Student: A lone phenylalanine stands out in this helical, arginine-rich site. The target is a tellurite resistance TerB family protein from an unclassified Phenylobacterium, possibly a single domain: MSSVLSLRRPIRATGRAEQPLRRTPESGRALAAACAIVAGADGWPTDDERRQMVERLRLLADSTRLDLEHVVRAFDRFLNALIEDPETAEPVCMALIARLRSDPGQARALLQACNAVAMADGGYDEAERQAVRRICRAVGVSAEEVGVADAP

The starting minibinder has 65 residues: DESEEEEEFEEELEDFKEALKEYMAEEAEENPDFGKEDPESFRRSFKKAVAFFASLLRAELEEEQ

Co-folded model of the target and the binder:
């Protein structure tokens, strides 16, 4: 089925026991928006890339009890809009993300979830790193804290 | 009745408008060109973003019934 070796290890206790995202429509939209911003950072993702992200969303939703169907539909809507009309879609996505700024634990949970969904095995490329930095700035989380340090 | 659903929709939309205003205000401070070229263009961008989010909320309600 899936590769079990790296997924079986508990990821380092990120924060204390990793605060999960709240299972609210708002949190789901924020995650979908963040993933779409990253996925569209270097253009329209391939069907394979999209499927991989949806599968990772499914795994994450099982552990956080988020409504998978709503998150996936929001993700698709945001991503399509980012390609077709970024001038409209980008502020929408960023505004939804920035709402978590008032809750640092949830802001960090958002970034950790986004990394789990959007970061491929090889890590982020430059465009994706820039997108993640924008998200970090919007919610007041250090990019280094979530593993997105400056390039050498 | 319909007043509760309408109220929840309006409240979420108002919350979004507030978040959008804050984001756009911060963007304008960081990027002097943002929103300054044309006041009507800024207002049009705000309206488009609000309309997009409202459409998303309606689709979510339709999905849940």
């Amino acid at each position: 089925m899936s590769s079990v070796l790296s997924l079986r290890r508990p990821i380092r206790a990120t924060g204390r026991a990793e605060q999960p995202l709240r299972r609210t429509p708002e949190s789901g939209r924020a995650l979908a928006a963040a993933c779409a911003i990253v996925a569209g950072a270097d253009g329209w993702p391939t069907d394979d890339e999209r499927r991989q992200m949806v599968e990772r969303l499914r795994l994450l939703a099982d552990s956080t009890r988020l409504d998978l169907e709503h998150v996936v539909r929001a993700f698709d809507r945001f991503l399509n809009a980012l390609i077709e009309d970024p001038e409209t879609a980008e502020p929408v996505c960023m505004a939804l993300i920035a709402r978590l700024r008032s809750d640092p634990g949830q802001a960090r949970a958002l970034l950790q979830a986004c990394n789990a969904v959007a970061m491929a095995d090889g890590g982020y490329d430059e465009a994706e790193r820039q997108a993640v930095r924008r998200i970090c700035r919007a919610v007041g989380v250090s990019a280094e804290e979530v593993g997105v340090a400056d390039a050498p | 009745d319909e007043s509760e659903e309408e109220e929840e929709f309006e409240e979420e939309l108002e919350d979004f408008k507030e978040a959008l205003k804050e984001y756009m205000a911060e963007e304008a401070e960081e990027n002097p060109d943002f929103g300054k070229e044309d006041p009507e263009s800024f207002r049009r961008s705000f309206k488009k973003a609000v309309a997009f989010f409202a459409s998303l909320l309606r689709a979510e309600l339709e999905e849940e019934q």

How does it meet the target?

Tutor: Two binder helices lie against that phenylalanine, F78, and a nonpolar patch spanning target P91 to L96, while binder glutamates pair with surrounding arginines. All structures and binding effects here are computed predictions, not measurements. Substitutions are always in the binder, and each variant is compared with the reference, the best design so far.

Student: What do E12Y and E63V do?

Tutor: The variant ranks worse. E12 loses its salt bridges to target R29 and R99, and E63 its bridge to target R73. The neutral replacements only graze the target, so lost charge pairing probably matters.

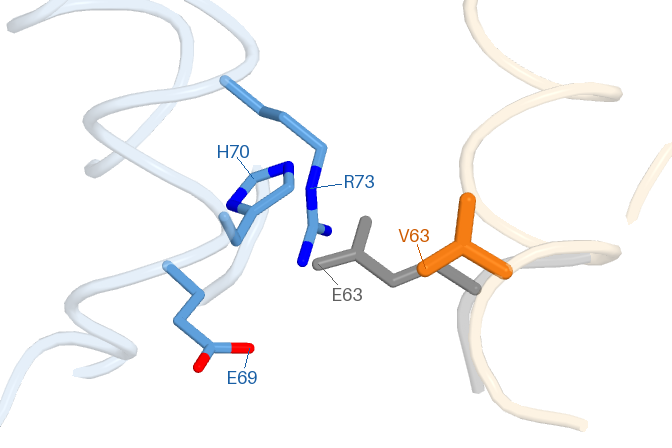
E63V near target H70 and R73, with the old side chain gray, the new one orange and target residues blue. These views use one predicted model apiece and draw its polar contacts as dashes; only those that persist from model to model count as bonds in the text.

Student: And E26D with L56Q?

Tutor: Predicted binding is unchanged. The shorter D26 gives up the bridge to target R101, while Q56 keeps target F78 but leaves R77. Those contacts seem dispensable.

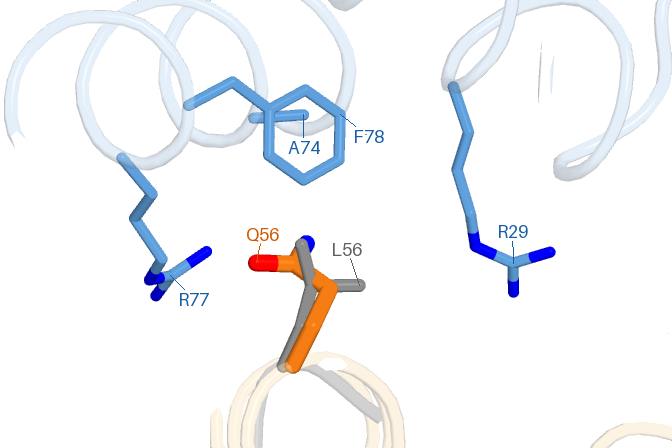
L56Q beside target R77 and F78.

Student: What about F16Y, A19M and E26D?

Tutor: The modelled interaction gets much weaker. Y16 retains target V92, A95 and L96, M19 loses target A95, and D26 loses its bridge. E26D was tolerated earlier, so I suspect the added hydroxyl or bulk against the nonpolar patch.

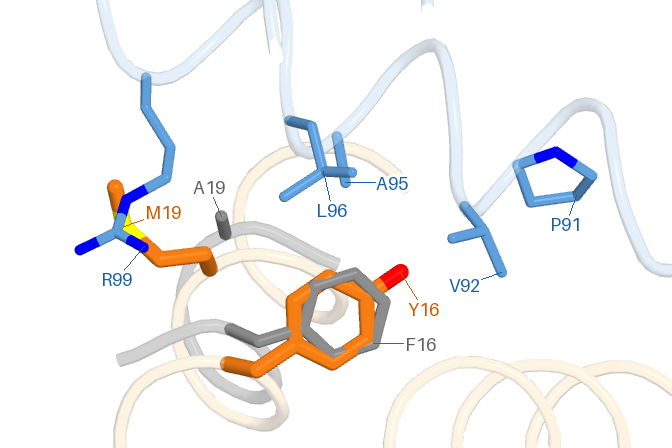
F16Y and A19M near target V92, A95, L96 and R99.

Student: How about K48N and E64H, on the second helix?

Tutor: They are predicted to be tolerated. N48 rests against target T88, which the lysine only brushed, and position 64 has no lasting contact either way.

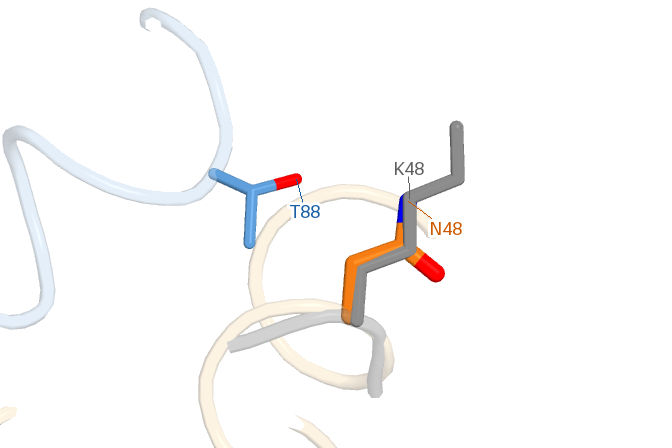
K48N beside target T88.

Student: Suppose we combine Y23I, F53G and E63R?

Tutor: That ranks far worse. I23 keeps target P91 and M94 but cannot hydrogen-bond to R134. Glycine removes the ring lying against target R29 and L96, and R63 brings positive charge to target R73. Any of these could contribute.

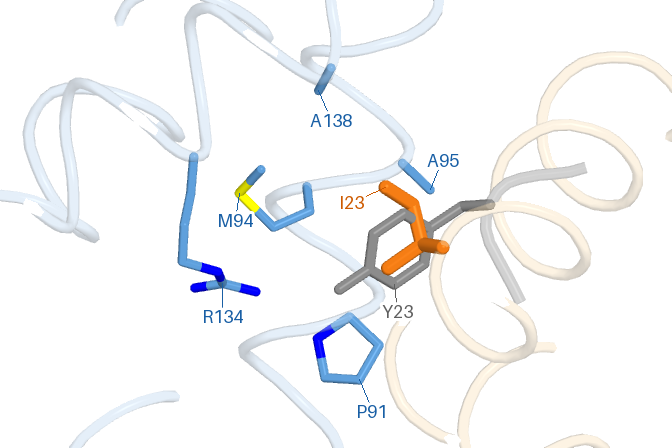
Y23I near target P91, M94 and R134.

Student: And F16I with Y23F?

Tutor: Predicted binding is sharply reduced. I16 no longer reaches target V92, and F23 lacks the hydroxyl that bonded to target R134. The pair doesn't separate these losses.

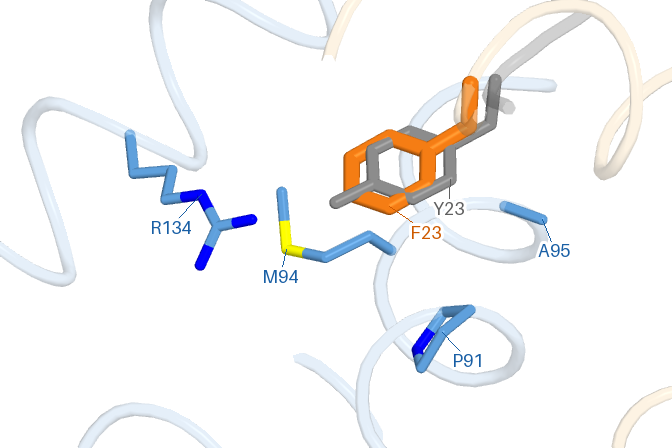
Y23F near target P91, M94 and R134.

Student: What happens with F16K and L56Q?

Tutor: They are predicted to be very damaging. K16 pairs with the target's E26, but leaves target V92 and A95 and approaches the positive R29 and R99. Q56 hydrogen-bonds to target R77 and was tolerated before, which points to the lysine.

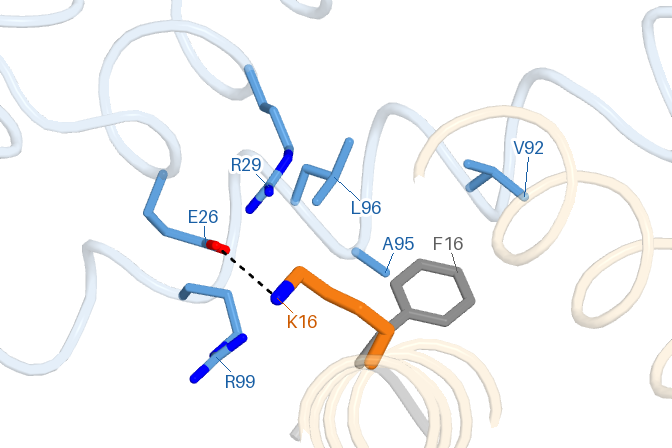
F16K among target E26, R29, V92, A95, L96 and R99.

Student: How do F52Y and L56E fare?

Tutor: The ranking holds about level. Y52 keeps target F78, A81 and V92 and adds T88, while E56 gains a salt bridge to target R77. The extra contacts bring no evident benefit.

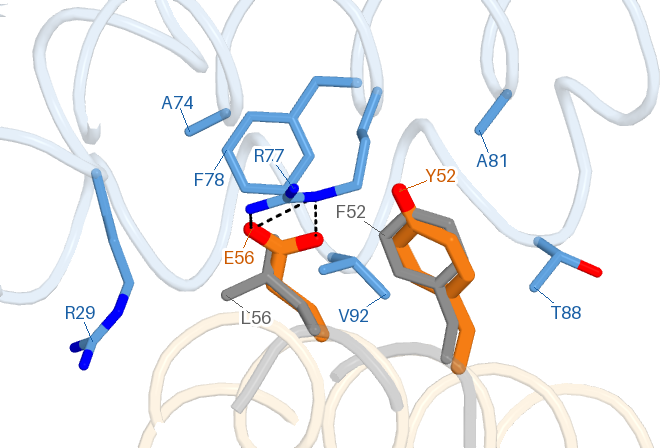
F52Y and L56E near target R77, F78, A81 and T88.

Student: What of F16Y, A19I and E63D?

Tutor: This set is predicted to diminish binding greatly. Y16 loses target V92 and L96, I19 adds target A98, and D63 still pairs with target R73. Binder F52 also leaves F78, and binder Y23 loses its hydrogen bond, so crowding may disturb the wider fit.

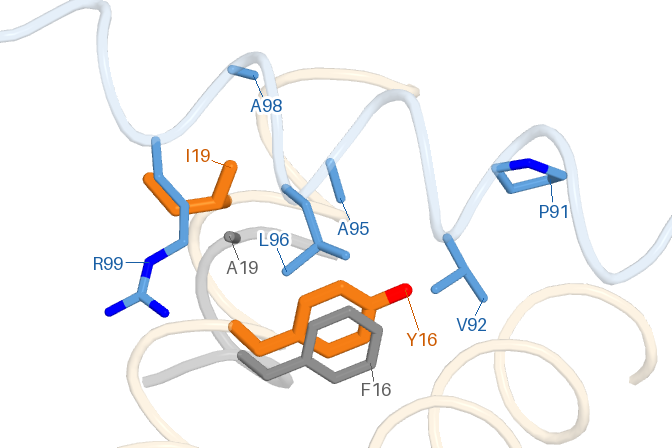
F16Y and A19I near target V92, A95, L96 and A98.

Student: And A19S with Y23W?

Tutor: Predicted binding stays about the same. S19 keeps target R99 but loses A95. W23 covers target P91 and M94 without bonding to R134, suggesting that bond is optional, at least with a large ring.

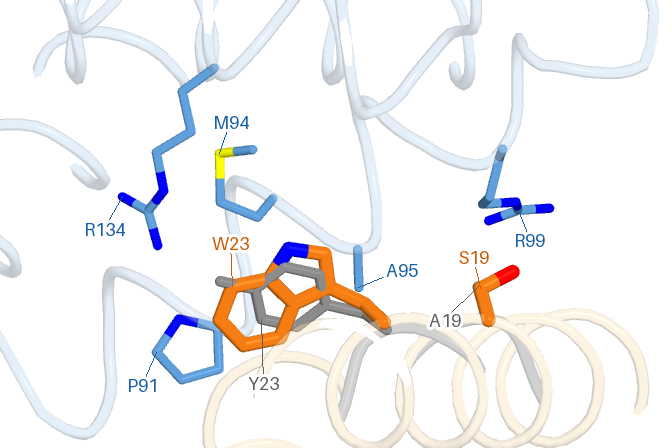
Y23W and A19S near target P91, M94, A95 and R99.

Student: What follows from E12R, D15R and L20M?

Tutor: The modelled interaction gets weaker. Both arginines pair with the target's E26, but R12 now faces like charge at target R29, and R15 at target R99. M20 keeps leucine's contacts with target P91 and A95, making charge reversal the likelier cause.

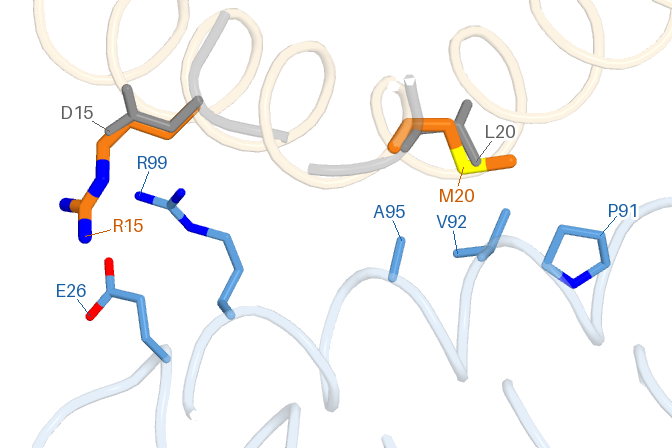
L20M and D15R near target E26, P91, A95 and R99.

Student: What about F16Y, F53L and E60Y?

Tutor: The variant ranks much worse. The binder shifts, with Y16 leaving target V92 and A95 and hydrogen-bonding to R29. L53 trades target R29 and L96 for V92, and Y60 swaps its salt bridge to R29 for packing there and at target P25 and H70. The rearrangement obscures individual effects.

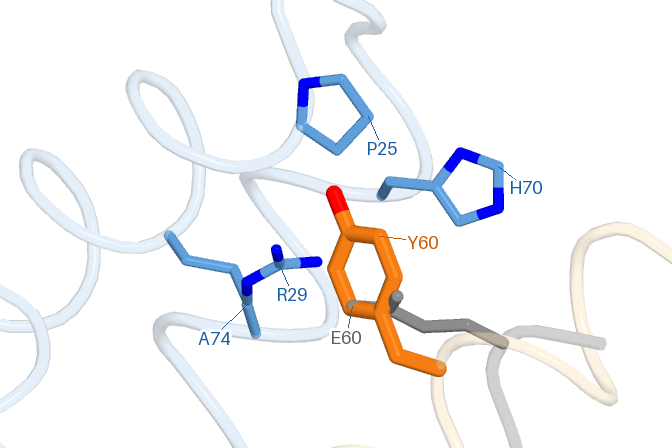
E60Y near target P25, R29 and H70.

Student: And E26P, E63P and E64T?

Tutor: Predicted binding is reduced. The prolines remove bridges to target R101 and R73, and T64 only skims R73. Proline also lacks the backbone hydrogen a helix needs, which may add to the cost.

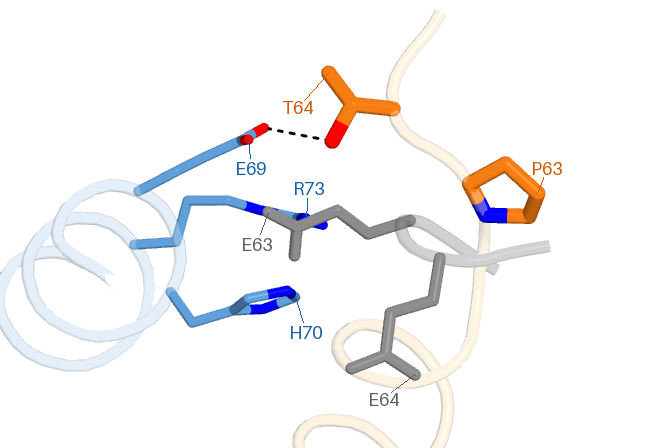
E63P and E64T near target H70 and R73.

Student: How do Y23W, E30I and L56F fare?

Tutor: They rank better, and this variant becomes the reference. W23 again holds target P91 and M94. I30 lies against target R137, where glutamate made no lasting contact, and F56 adds target R29 and A74 to R77 and F78. Broader nonpolar coverage plausibly helps, though no substitution is isolated.

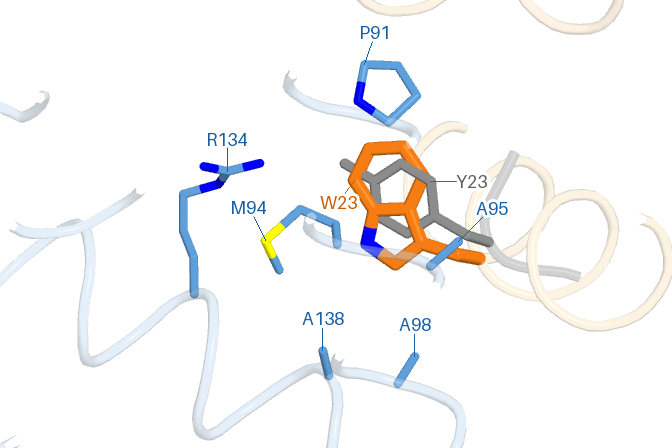
Y23W near target P91, M94 and R134.

Student: What do F16Y, A49L and L57F do to that reference?

Tutor: They are predicted to be severely damaging. F16 lay on the nonpolar patch, A49 grazed target T88, P91 and V92, and L57 grazed target R29. Enlarging them may overfill the interface, but the binder's placement is now too uncertain to read contacts.

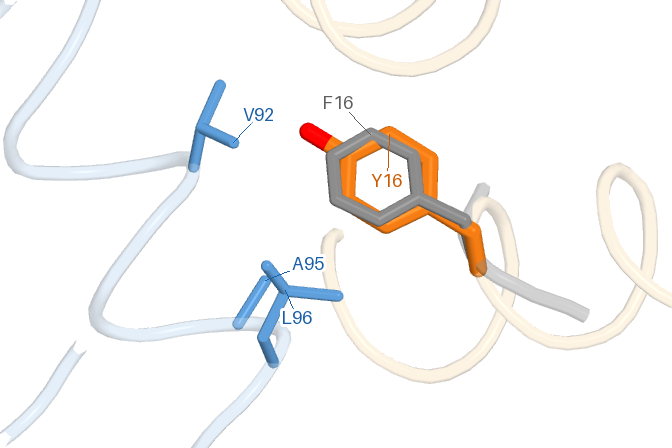
F16Y with target V92, A95 and L96.

Student: And E26D with R43Q?

Tutor: The modelled interaction is essentially unchanged. D26 keeps the bridge to target R101 this time, and position 43 stays clear of the target.

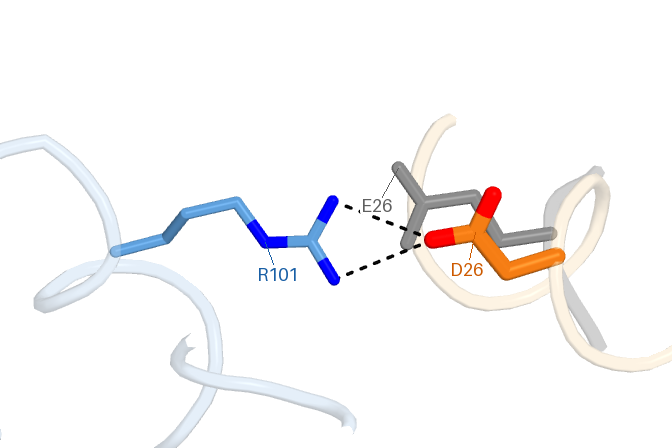
E26D beside target R101.

Student: What about S45K and F53Y?

Tutor: The pair is predicted to boost binding, and it joins the reference. K45 forms a salt bridge with target E87, which serine hardly reached. Y53 keeps target R29 and L96, adds V92 and hydrogen-bonds to R29. Either polar gain could be responsible.

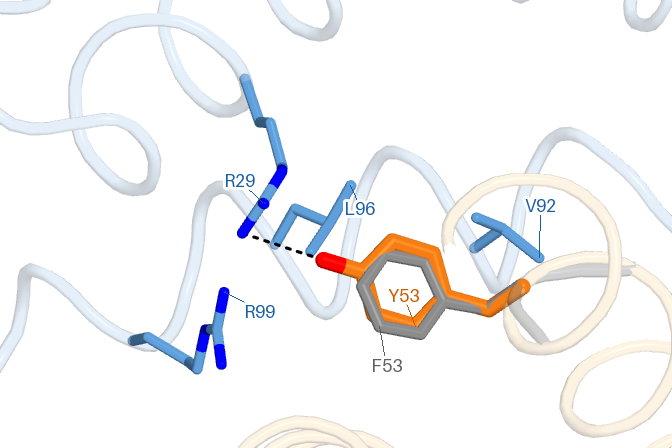
F53Y near target R29, V92 and L96.

Student: How do E11R and E29K compare?

Tutor: They rank about the same. Neither binder position holds a target contact before or after, which may explain why reversing their charges is tolerated. Binder E26 loses its bridge to target R101 without apparent cost.

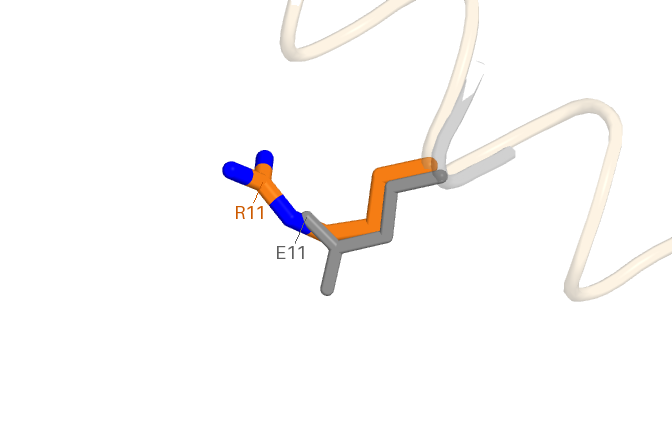
E11R, with no target residue close enough to draw.

Student: And D1S, E12L and D15L?

Tutor: Predicted binding is unchanged. Position 1 stays off the target, L12 gives up the bridges to target R29 and R99, and L15 settles against R99. That packing may compensate, but E12 evidently isn't essential here.

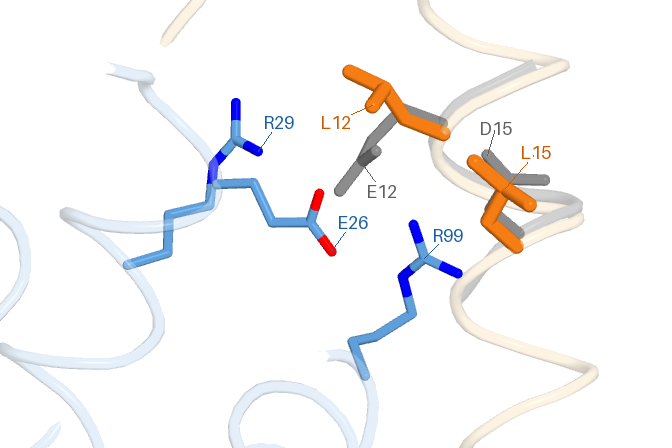
E12L and D15L near target E26, R29 and R99.

Student: Which design is best overall?

Tutor: The one carrying Y23W, E30I, S45K, F53Y and L56F. It ranks better than the start, with a confidently predicted interface: DESEEEEEFEEELEDFKEALKEWMAEEAEINPDFGKEDPESFRRKFKKAVAFYASFLRAELEEEQ

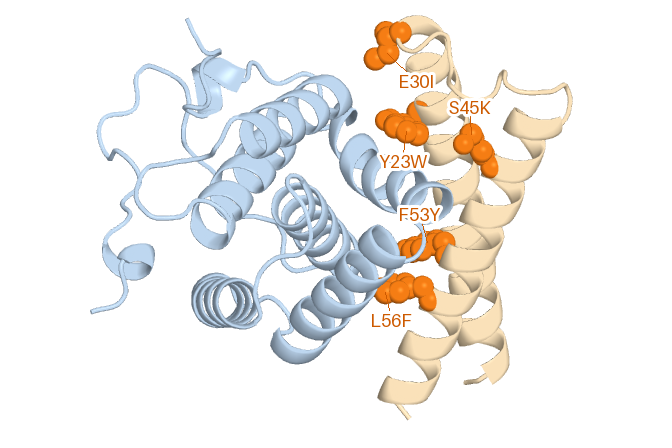
The final complex, with the target pale blue, the binder pale orange and side chains that differ from the start as orange spheres.

Student: So what does this target want from a binder?

Tutor: The predictions favor a nonpolar, largely aromatic center. Keep binder F16 against target V92, A95 and L96, since every variant replacing it ranks far worse, although always alongside other substitutions. Nearby, they favor a small residue at binder 19, leucine at 20 and a large ring at 23 over target P91 and M94. On the second helix, aromatics at 52 and 56 suit target F78, and tyrosine at 53 offers both packing and a hydrogen bond to target R29.

At the edges, the favored design has binder I30 against target R137, K45 opposite target E87, and acids at 12, 60 and 63 facing arginines, though the bridges from binder 12 and 26 can be spared in some settings. Avoid positive charge beside target R29, R73 and R99, helix prolines, and extra bulk at binder 19, 49 or 57, remembering that these cautions come from combined substitutions.